Side-chain swaps in a minibinder against a DUF4274 protein

The target is a bacterial DUF4274 domain-containing protein: MYYQNWSELKKFNPVKDGKWDQELLYEYLVSSCYKNFEQPLNDFFSSYQNDEALAELLFDFLLNEEYDGSESQIGAAFYLSKFDKTILKKKKGLLLQAQQNPVNWKRPFKDNSYLEWL

The starting design is a 67-residue minibinder: MEPGEREFVERFLRHRYPNYDSMSEEEKRAVAREYLEDVLASSEMYEFYLGPEGLAAFKARLAELGQ

Co-folded model of the target and the binder:
């Protein structure tokens, strides 16, 4: 769960042959909120902004109350906001669900103007 | 800080510190201050997630805790 640095974390790659390991993805998302991981994880996720399987898992982290209060929700929201707009349009129902969820007081999709094009 | 904002911060503290609920009030204040300092010092992800209103609420909570 808590890795000392990116050199240690990168040994546990969450994706193989287009398939994502949700537990390792969780660790990547949580780690992305820390200073010494932020830039390398931004670089990592920049290669997967059109990966629909990743998008589905990121929405699960964001919308599933099991993850409420984990930093994986923060990472999920951040990286979803950078996804290819074509993929986000396909997931419009999940974006609307995130905007309308009263339990998630400050979810970014409620107040984020980048969703105006949907 | 509004009740929903306080509950939101409490969720993150419970997740970040598994023994949070068993801490003394002094310990709870200390880890809350550390958490808020980390958040406010650290990354554009928290700015993105909270937005300007949420960041203002976190800054107000930090001031309440120690200043």
């Amino acid at each position: 769960m808590y890795y000392q640095n990116w050199s240690e974390l990168k040994k546990f790659n969450p994706v193989k042959d287009g398939k994502w390991d949700q537990e390792l993805l969780y660790e990547y998302l949580v780690s992305s909120c820390y200073k010494n991981f932020e830039q390398p994880l931004n670089d990592f996720f920049s290669s997967y902004q059109n990966d629909e399987a990743l998008a589905e898992l990121l929405f699960d982290f964001l919308l599933n109350e099991e993850y409420d209060g984990s930093e994986s929700q923060i990472g999920a929201a951040f990286y979803l906001s950078k996804f290819d707009k074509t993929i986000l349009k396909k997931k419009k129902g999940l974006l609307l669900q995130a905007q309308q969820n009263p339990v998630n007081w400050k979810r970014p999709f409620k107040d984020n103007s980048y969703l105006e094009w949907l | 800080m509004e009740p929903g904002e306080r509950e939101f911060v409490e969720r993150f503290l419970r997740h970040r510190y598994p023994n949070y609920d068993s801490m003394s009030e002094e310990e709870k204040r200390a880890v809350a201050r550390e958490y808020l300092e980390d958040v406010l010092a650290s990354s554009e992800m928290y700015e993105f997630y909270l937005g300007p209103e949420g960041l203002a609420a976190f800054k107000a909570r930090l001031a309440e805790l120690g200043q």

The target site has a largely nonpolar patch formed by C33, I74, A77, F78 and P108. Around it lie the acidic E38 and E71, a loop carrying D68, G69 and S70, and another carrying W105. The binder's helix 3 covers the patch with M45, Y46, F48 and Y49, while its helix 1 meets the loops with F8, R11, F12 and H15.

All structures and outcomes here are computed predictions that have not been tested by experiment. Each mutant is made from the incumbent, the best design so far, and compared with it.

1. Q: Would H15W, E44W, Y49E and E53D together be worth keeping? A: No, predicted binding declines sharply. In the starting design, H15 hydrogen-bonds to target Y26, E44 touches target F78, and Y49 lies against target I74, A77 and P108; E53 has no lasting contact. The mutant cannot be placed reliably on the target. Putting a charge against the nonpolar patch at binder position 49 is a plausible cause, though the other swaps may contribute.

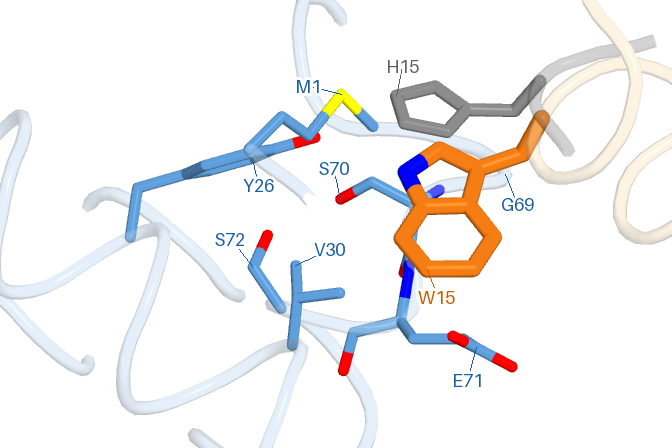
H15W, laid onto the starting pose near target Y26, G69 and S70, with the old side chain gray, the new one orange and target residues blue. Throughout, dashed lines are the polar contacts of just the one model drawn; the discussion ignores those that don't recur across predictions.

2. Q: Which direction does predicted binding move with F8Y, E44H, Y46R and L50Q? A: Downward. Before the swaps, binder F8 rests on target W105, and binder Y46 sits against target C33 and I74 while hydrogen-bonding to target E71. No dependable arrangement emerges for the mutant. Arginine may be a poor substitute for a ring on that nonpolar surface, but its effect cannot be separated from the rest.

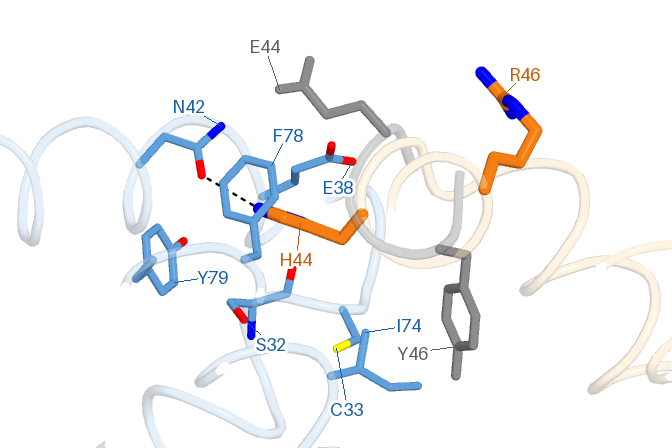
E44H and Y46R, with target C33, E38, I74 and F78.

3. Q: Would K28R, M45I, Y46F and L50F be a gain or a loss? A: A predicted gain, and this mutant becomes the incumbent. On helix 3, I45 keeps target S32, C33 and F78 and trades target Y79 for I74. F46 gives up target E71 but stays on C33 and I74, and F50 newly reaches target I74. R28, on helix 2, has no steady partner. Gathering nonpolar side chains around target I74 may explain the gain, though no swap is isolated.

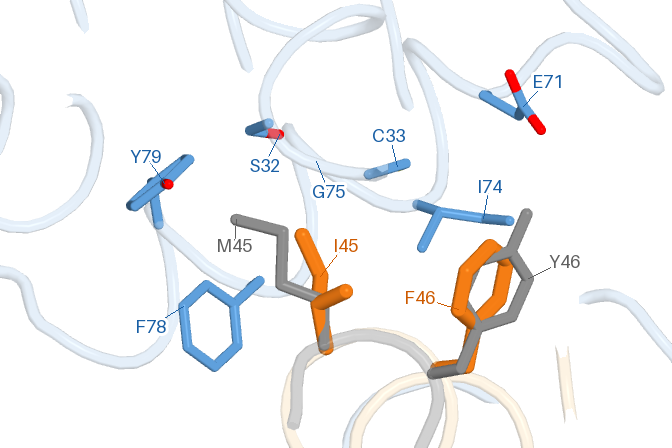
M45I and Y46F, with target S32, C33, E71, I74 and F78.

4. Q: Is H15Y expected to give the target a stronger partner than the incumbent? A: No, an equivalent one, so H15 stays. Tyrosine keeps this helix 1 position against target G69 and S70 and adds a hydrogen bond to target Y26. Meanwhile binder R16 loses its salt bridge to target E71, so the two changes may offset each other.

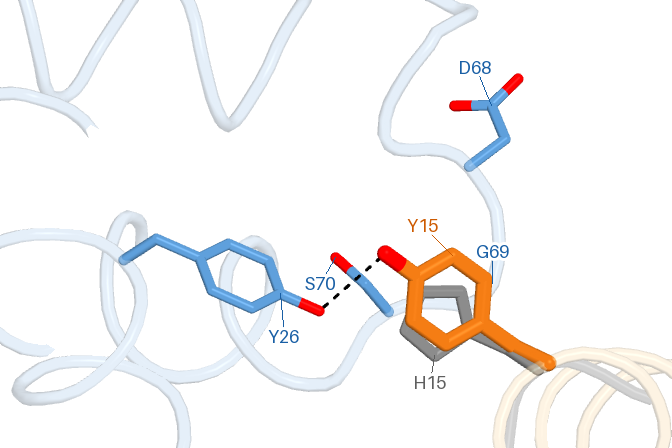
H15Y, with target Y26, D68, G69 and S70.

5. Q: Is the F46Y mutant predicted to bind less well than the incumbent? A: No, about as well, and F46 stays. Either ring covers target C33 and I74, and the restored hydroxyl does not recover the hydrogen bond to target E71. Elsewhere, binder Y49 gains target W105 while binder F48 loses target Y114. The ring appears to be the useful part at position 46.

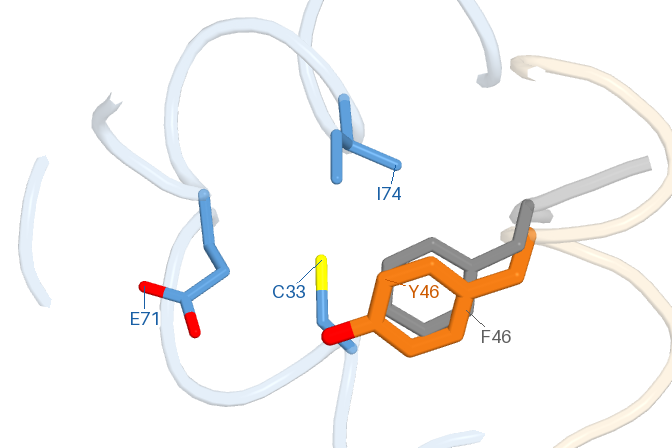
F46Y, with target C33, E71 and I74.

6. Q: If Y49V and E53Y were adopted, would they be worth keeping? A: No, modelled binding declines. The incumbent's Y49 spans target Q73, I74, A77 and P108, and its E53, on helix 4, forms a salt bridge with target K110. Where the mutant sits is uncertain. Valine is probably too short to cover the same surface, and tyrosine cannot supply the charge, so either swap could be responsible.

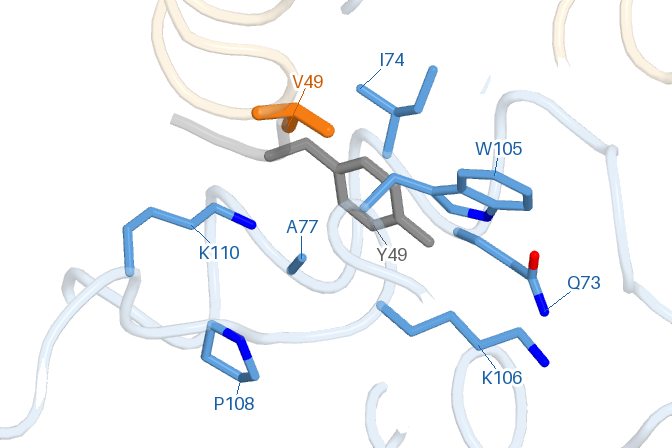
Y49V, with target Q73, I74, A77 and P108.

7. Q: Which way does computed binding move with F12W and I45E? A: It stays about flat, and neither swap is kept. W12 holds target G69 and I74 but drops S70, and binder H15 leaves that loop. E45 gives up target S32 and I74 and approaches the like-charged target E38, yet hydrogen-bonds to target Y79. That bond, and a new one from binder S43 to the backbone of target C33, may compensate.

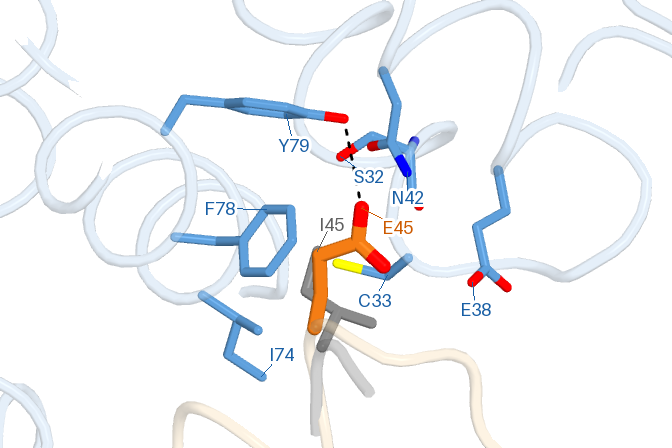
I45E, with target C33, E38, F78 and Y79.

8. Q: Would F12Q be a gain or a loss for predicted binding? A: Neither, so the incumbent stands. The F12 ring lies on target G69, S70 and I74, whereas glutamine hydrogen-bonds to the backbone of target G69 and touches E71. Binder Y35 gains a hydrogen bond to target E71 as binder R16 loses its salt bridge there. Position 12 seems not to need an aromatic ring.

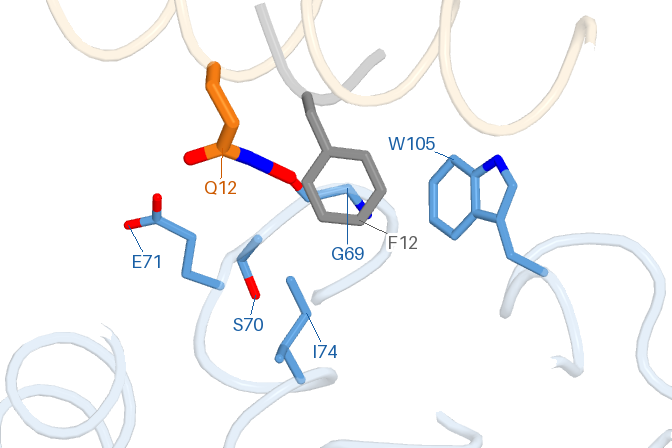
F12Q, with target G69, S70, E71 and I74.

9. Q: Does I45V give the target a stronger partner? A: No, an equivalent one is predicted, and I45 stays. Valine, one carbon smaller, lets go of target S32 but still meets C33, I74 and F78. Binder R16 also loses its salt bridge. A smaller branched side chain apparently covers enough of the patch.

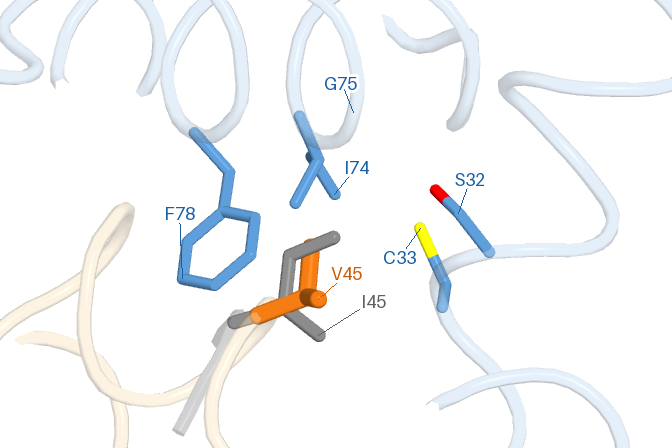
I45V, with target S32, C33, I74 and F78.

10. Q: Is the F12E mutant expected to bind less well than the incumbent? A: Yes, less well. Glutamate gives up the ring's packing against target G69, S70 and I74, makes a main-chain hydrogen bond with target G69, and settles beside target E71. The similarly shaped but neutral glutamine is tolerated here, which points to repulsion between the two acids.

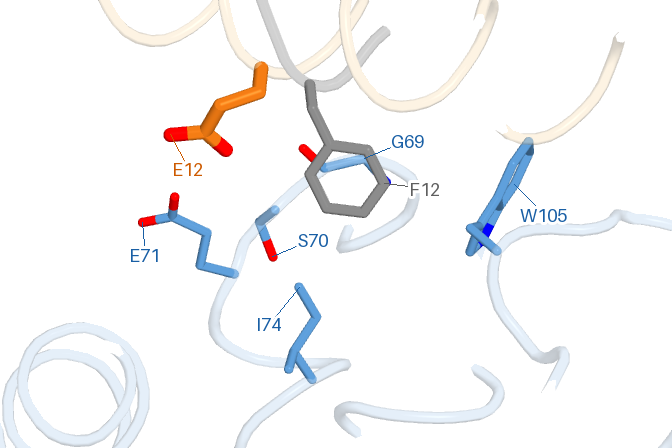
F12E, with target G69, S70, E71 and I74.

11. Q: Would E5H, F8Q, H15V and R16F be worth adopting? A: No, predicted binding falls steeply. Binder E5 has no regular contact, but on helix 1, F8 rests on target W105, H15 on target G69 and S70, and R16 on target Y34 while pairing with target E71. The mutant finds no trustworthy placement. Changing so much of this face at once probably removes too much support.

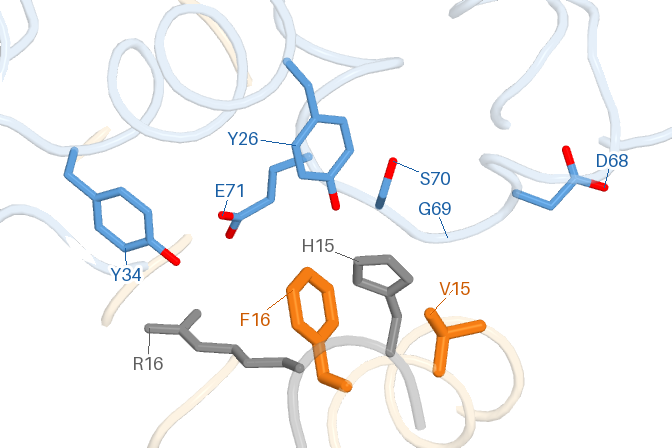
H15V and R16F, with target Y34, G69, S70 and E71.

12. Q: Where does modelled binding go with R11Y? A: It stays about level, and R11 remains. Arginine forms a salt bridge with target D68 and leans on target W105. Tyrosine loses the charge pairing but lies against target D68, G69 and W105, so the added packing may make up the difference.

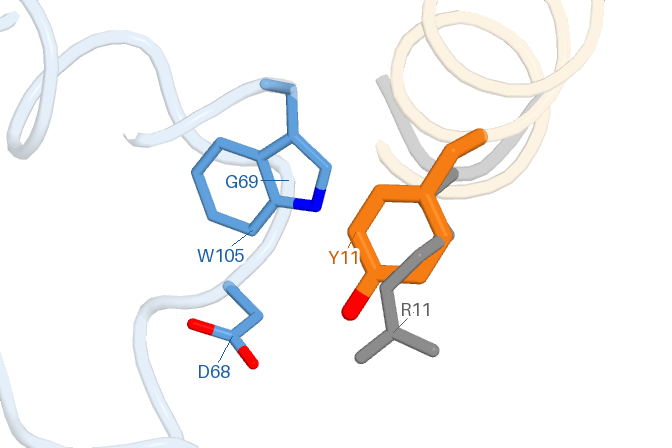
R11Y, with target D68, G69 and W105.

13. Q: Would F12L with R61Q be a gain or a loss? A: A large predicted gain, and both swaps enter the incumbent. L12 only grazes target G69 and I74, where the ring packed, and position 61 on helix 4 has no steady contact before or after. Binder Y35 gains a hydrogen bond to target E71, and the backbone of binder M1 gains one to target N104. The Y35 bond also appears with F12Q and F12E, however, so the contacts do not readily explain a gain this large.

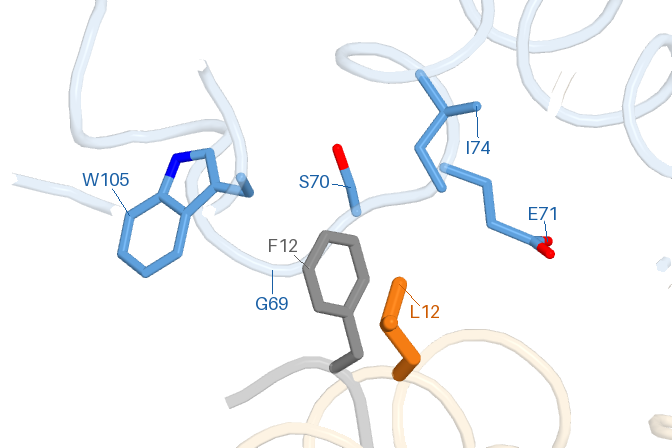
F12L, with target G69, S70, E71 and I74.

14. Q: Do F46Y and F48W give the target a stronger partner? A: No, a far weaker one is predicted. Y46 keeps target C33 and I74 and hydrogen-bonds to target E71, while binder Y35 loses its own bond there. W48 retains target A77, F78, S81 and P108 but loses Y114. Since F46Y alone is neutral in an earlier incumbent, tryptophan's bulk is a reasonable suspect, though competition for target E71 could also matter.

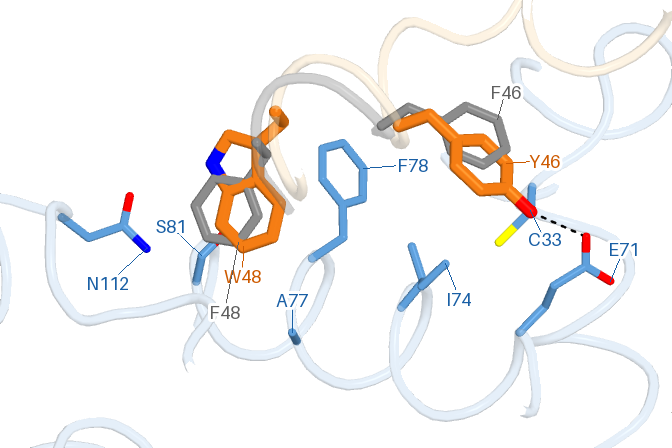
F48W and F46Y, with target E71, I74, A77, F78 and S81.

15. Q: Is the mutant with I45M and F48H predicted to bind less well? A: No, about as well, and the incumbent is unchanged. M45 keeps target S32 and F78 but leaves target I74 for E38 and Y79. The smaller H48 ring stays on target A77, F78 and S81 without reaching P108 or Y114. This pair alone cannot show whether both swaps are neutral or their effects cancel.

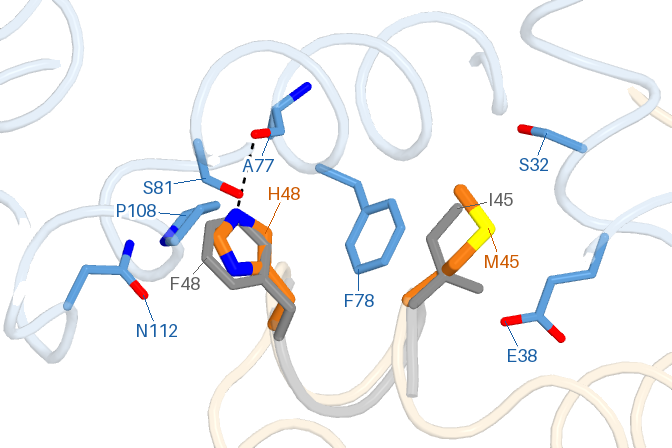
F48H and I45M, with target S32, E38, A77, F78 and S81.

16. Q: If Y35K and F46V were adopted, would they be worth keeping? A: No, computed binding drops greatly. On helix 2, K35 hydrogen-bonds to target Y34 in place of the tyrosine's bond to target E71. V46 hardly reaches target C33 and I74, and the binder shifts on the target. The two rings may help hold it in position, although their separate shares are unknown.

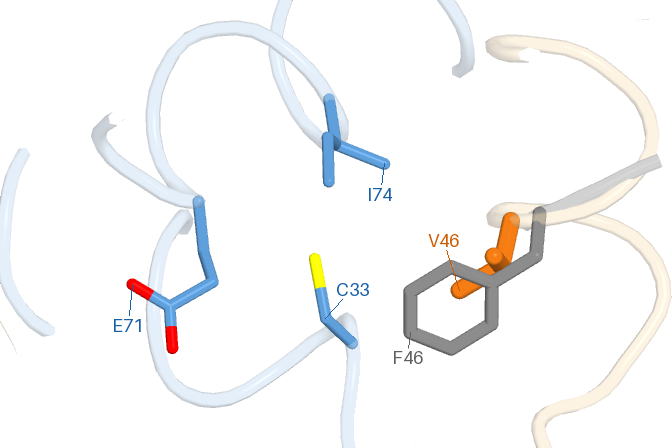
F46V, with target C33, E71 and I74.

17. Q: Which direction does predicted binding move with H15R, E44G, I45L and F48D? A: Far downward. R15 finds hydrogen bonds to the backbone of target E66 and D68, but helix 3 loses coverage. G44 gives up target F78, L45 gives up target I74, and D48 merely brushes target F78 and R107. Replacing a broadly packed ring with a short acid probably costs much, though no swap is tested alone.

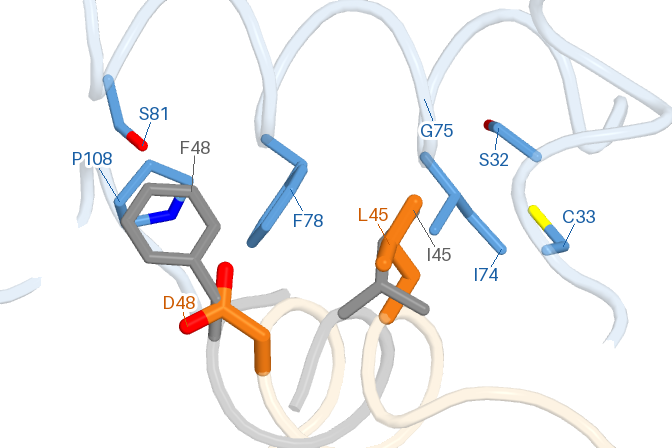
I45L and F48D, with target C33, I74, F78, S81 and P108.

18. Q: Would Y35G, A41K, I45G and F48Y be a gain or a loss? A: A large predicted loss. G35 and K41 lose helix 2's contacts with target E71 and K35, respectively. G45 has no side chain to cover the patch, Y48 keeps only target F78, and the binder moves. Glycine also tends to destabilize helices, which may compound the lost packing.

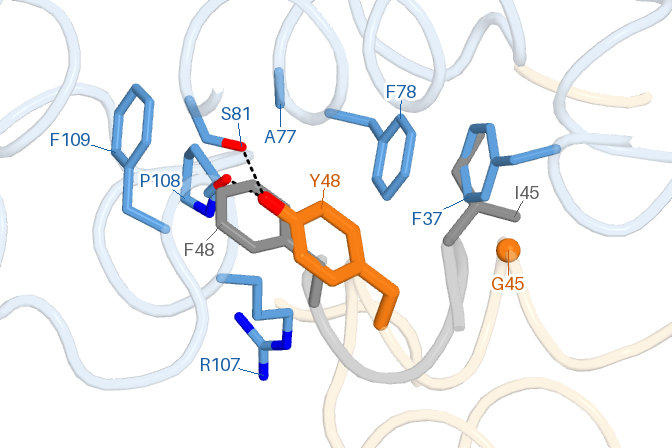
F48Y and I45G, with target F37, A77, F78, S81 and P108.

19. Q: Does F48H alone give the target a stronger partner? A: Yes, a stronger one is predicted, and it becomes the incumbent. Histidine keeps target A77, F78, S81 and P108 and loses Y114. A compact, more polar ring may suit the spot beside target S81, but no new contact accounts for the gain. Mutant 15 differs only in having M45, which suggests that methionine cancels the benefit there.

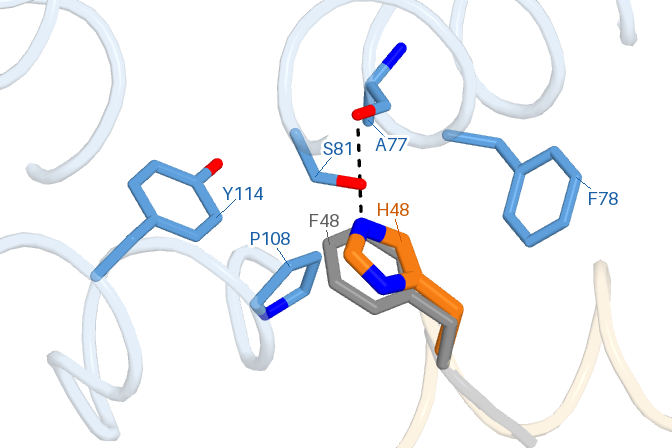
F48H, with target A77, F78, S81, P108 and Y114.

The best design overall is mutant 19, which carries F12L, K28R, M45I, Y46F, F48H, L50F and R61Q and is predicted to bind far better than the start: MEPGEREFVERLLRHRYPNYDSMSEEERRAVAREYLEDVLASSEIFEHYFGPEGLAAFKAQLAELGQ

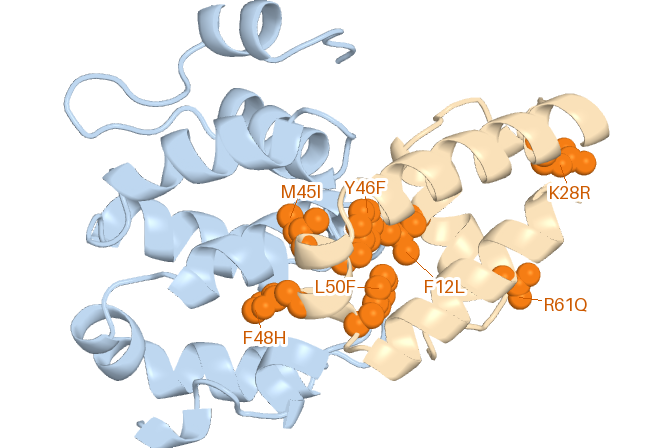
The final complex, with the target pale blue, the binder pale orange and side chains that differ from the start as orange spheres.

The predictions favor a binder whose helix 3 covers the target's nonpolar patch. Position 45 suits a branched nonpolar side chain: isoleucine or, in an earlier incumbent, valine. Position 46 favors an aromatic ring against target C33 and I74, position 48 a compact ring such as histidine against target A77, F78 and S81, and position 49 a tyrosine reaching from target I74 to P108.

Around the patch, the favored design sets binder R16 and Y35 against target E71, and binder H15 against target G69 and S70. Binder position 12 accepts varied neutral side chains, with leucine, introduced alongside R61Q, in the best design. Positions 11 and 15 each tolerate tyrosine.

The predictions argue most directly against an acid at binder position 12, next to target E71. Less certainly, because the evidence comes from combined swaps, they also disfavor acids at 48 or 49, tryptophan at 48, removing the rings at 35, 46 or 49, and replacing several helix 1 contacts at once.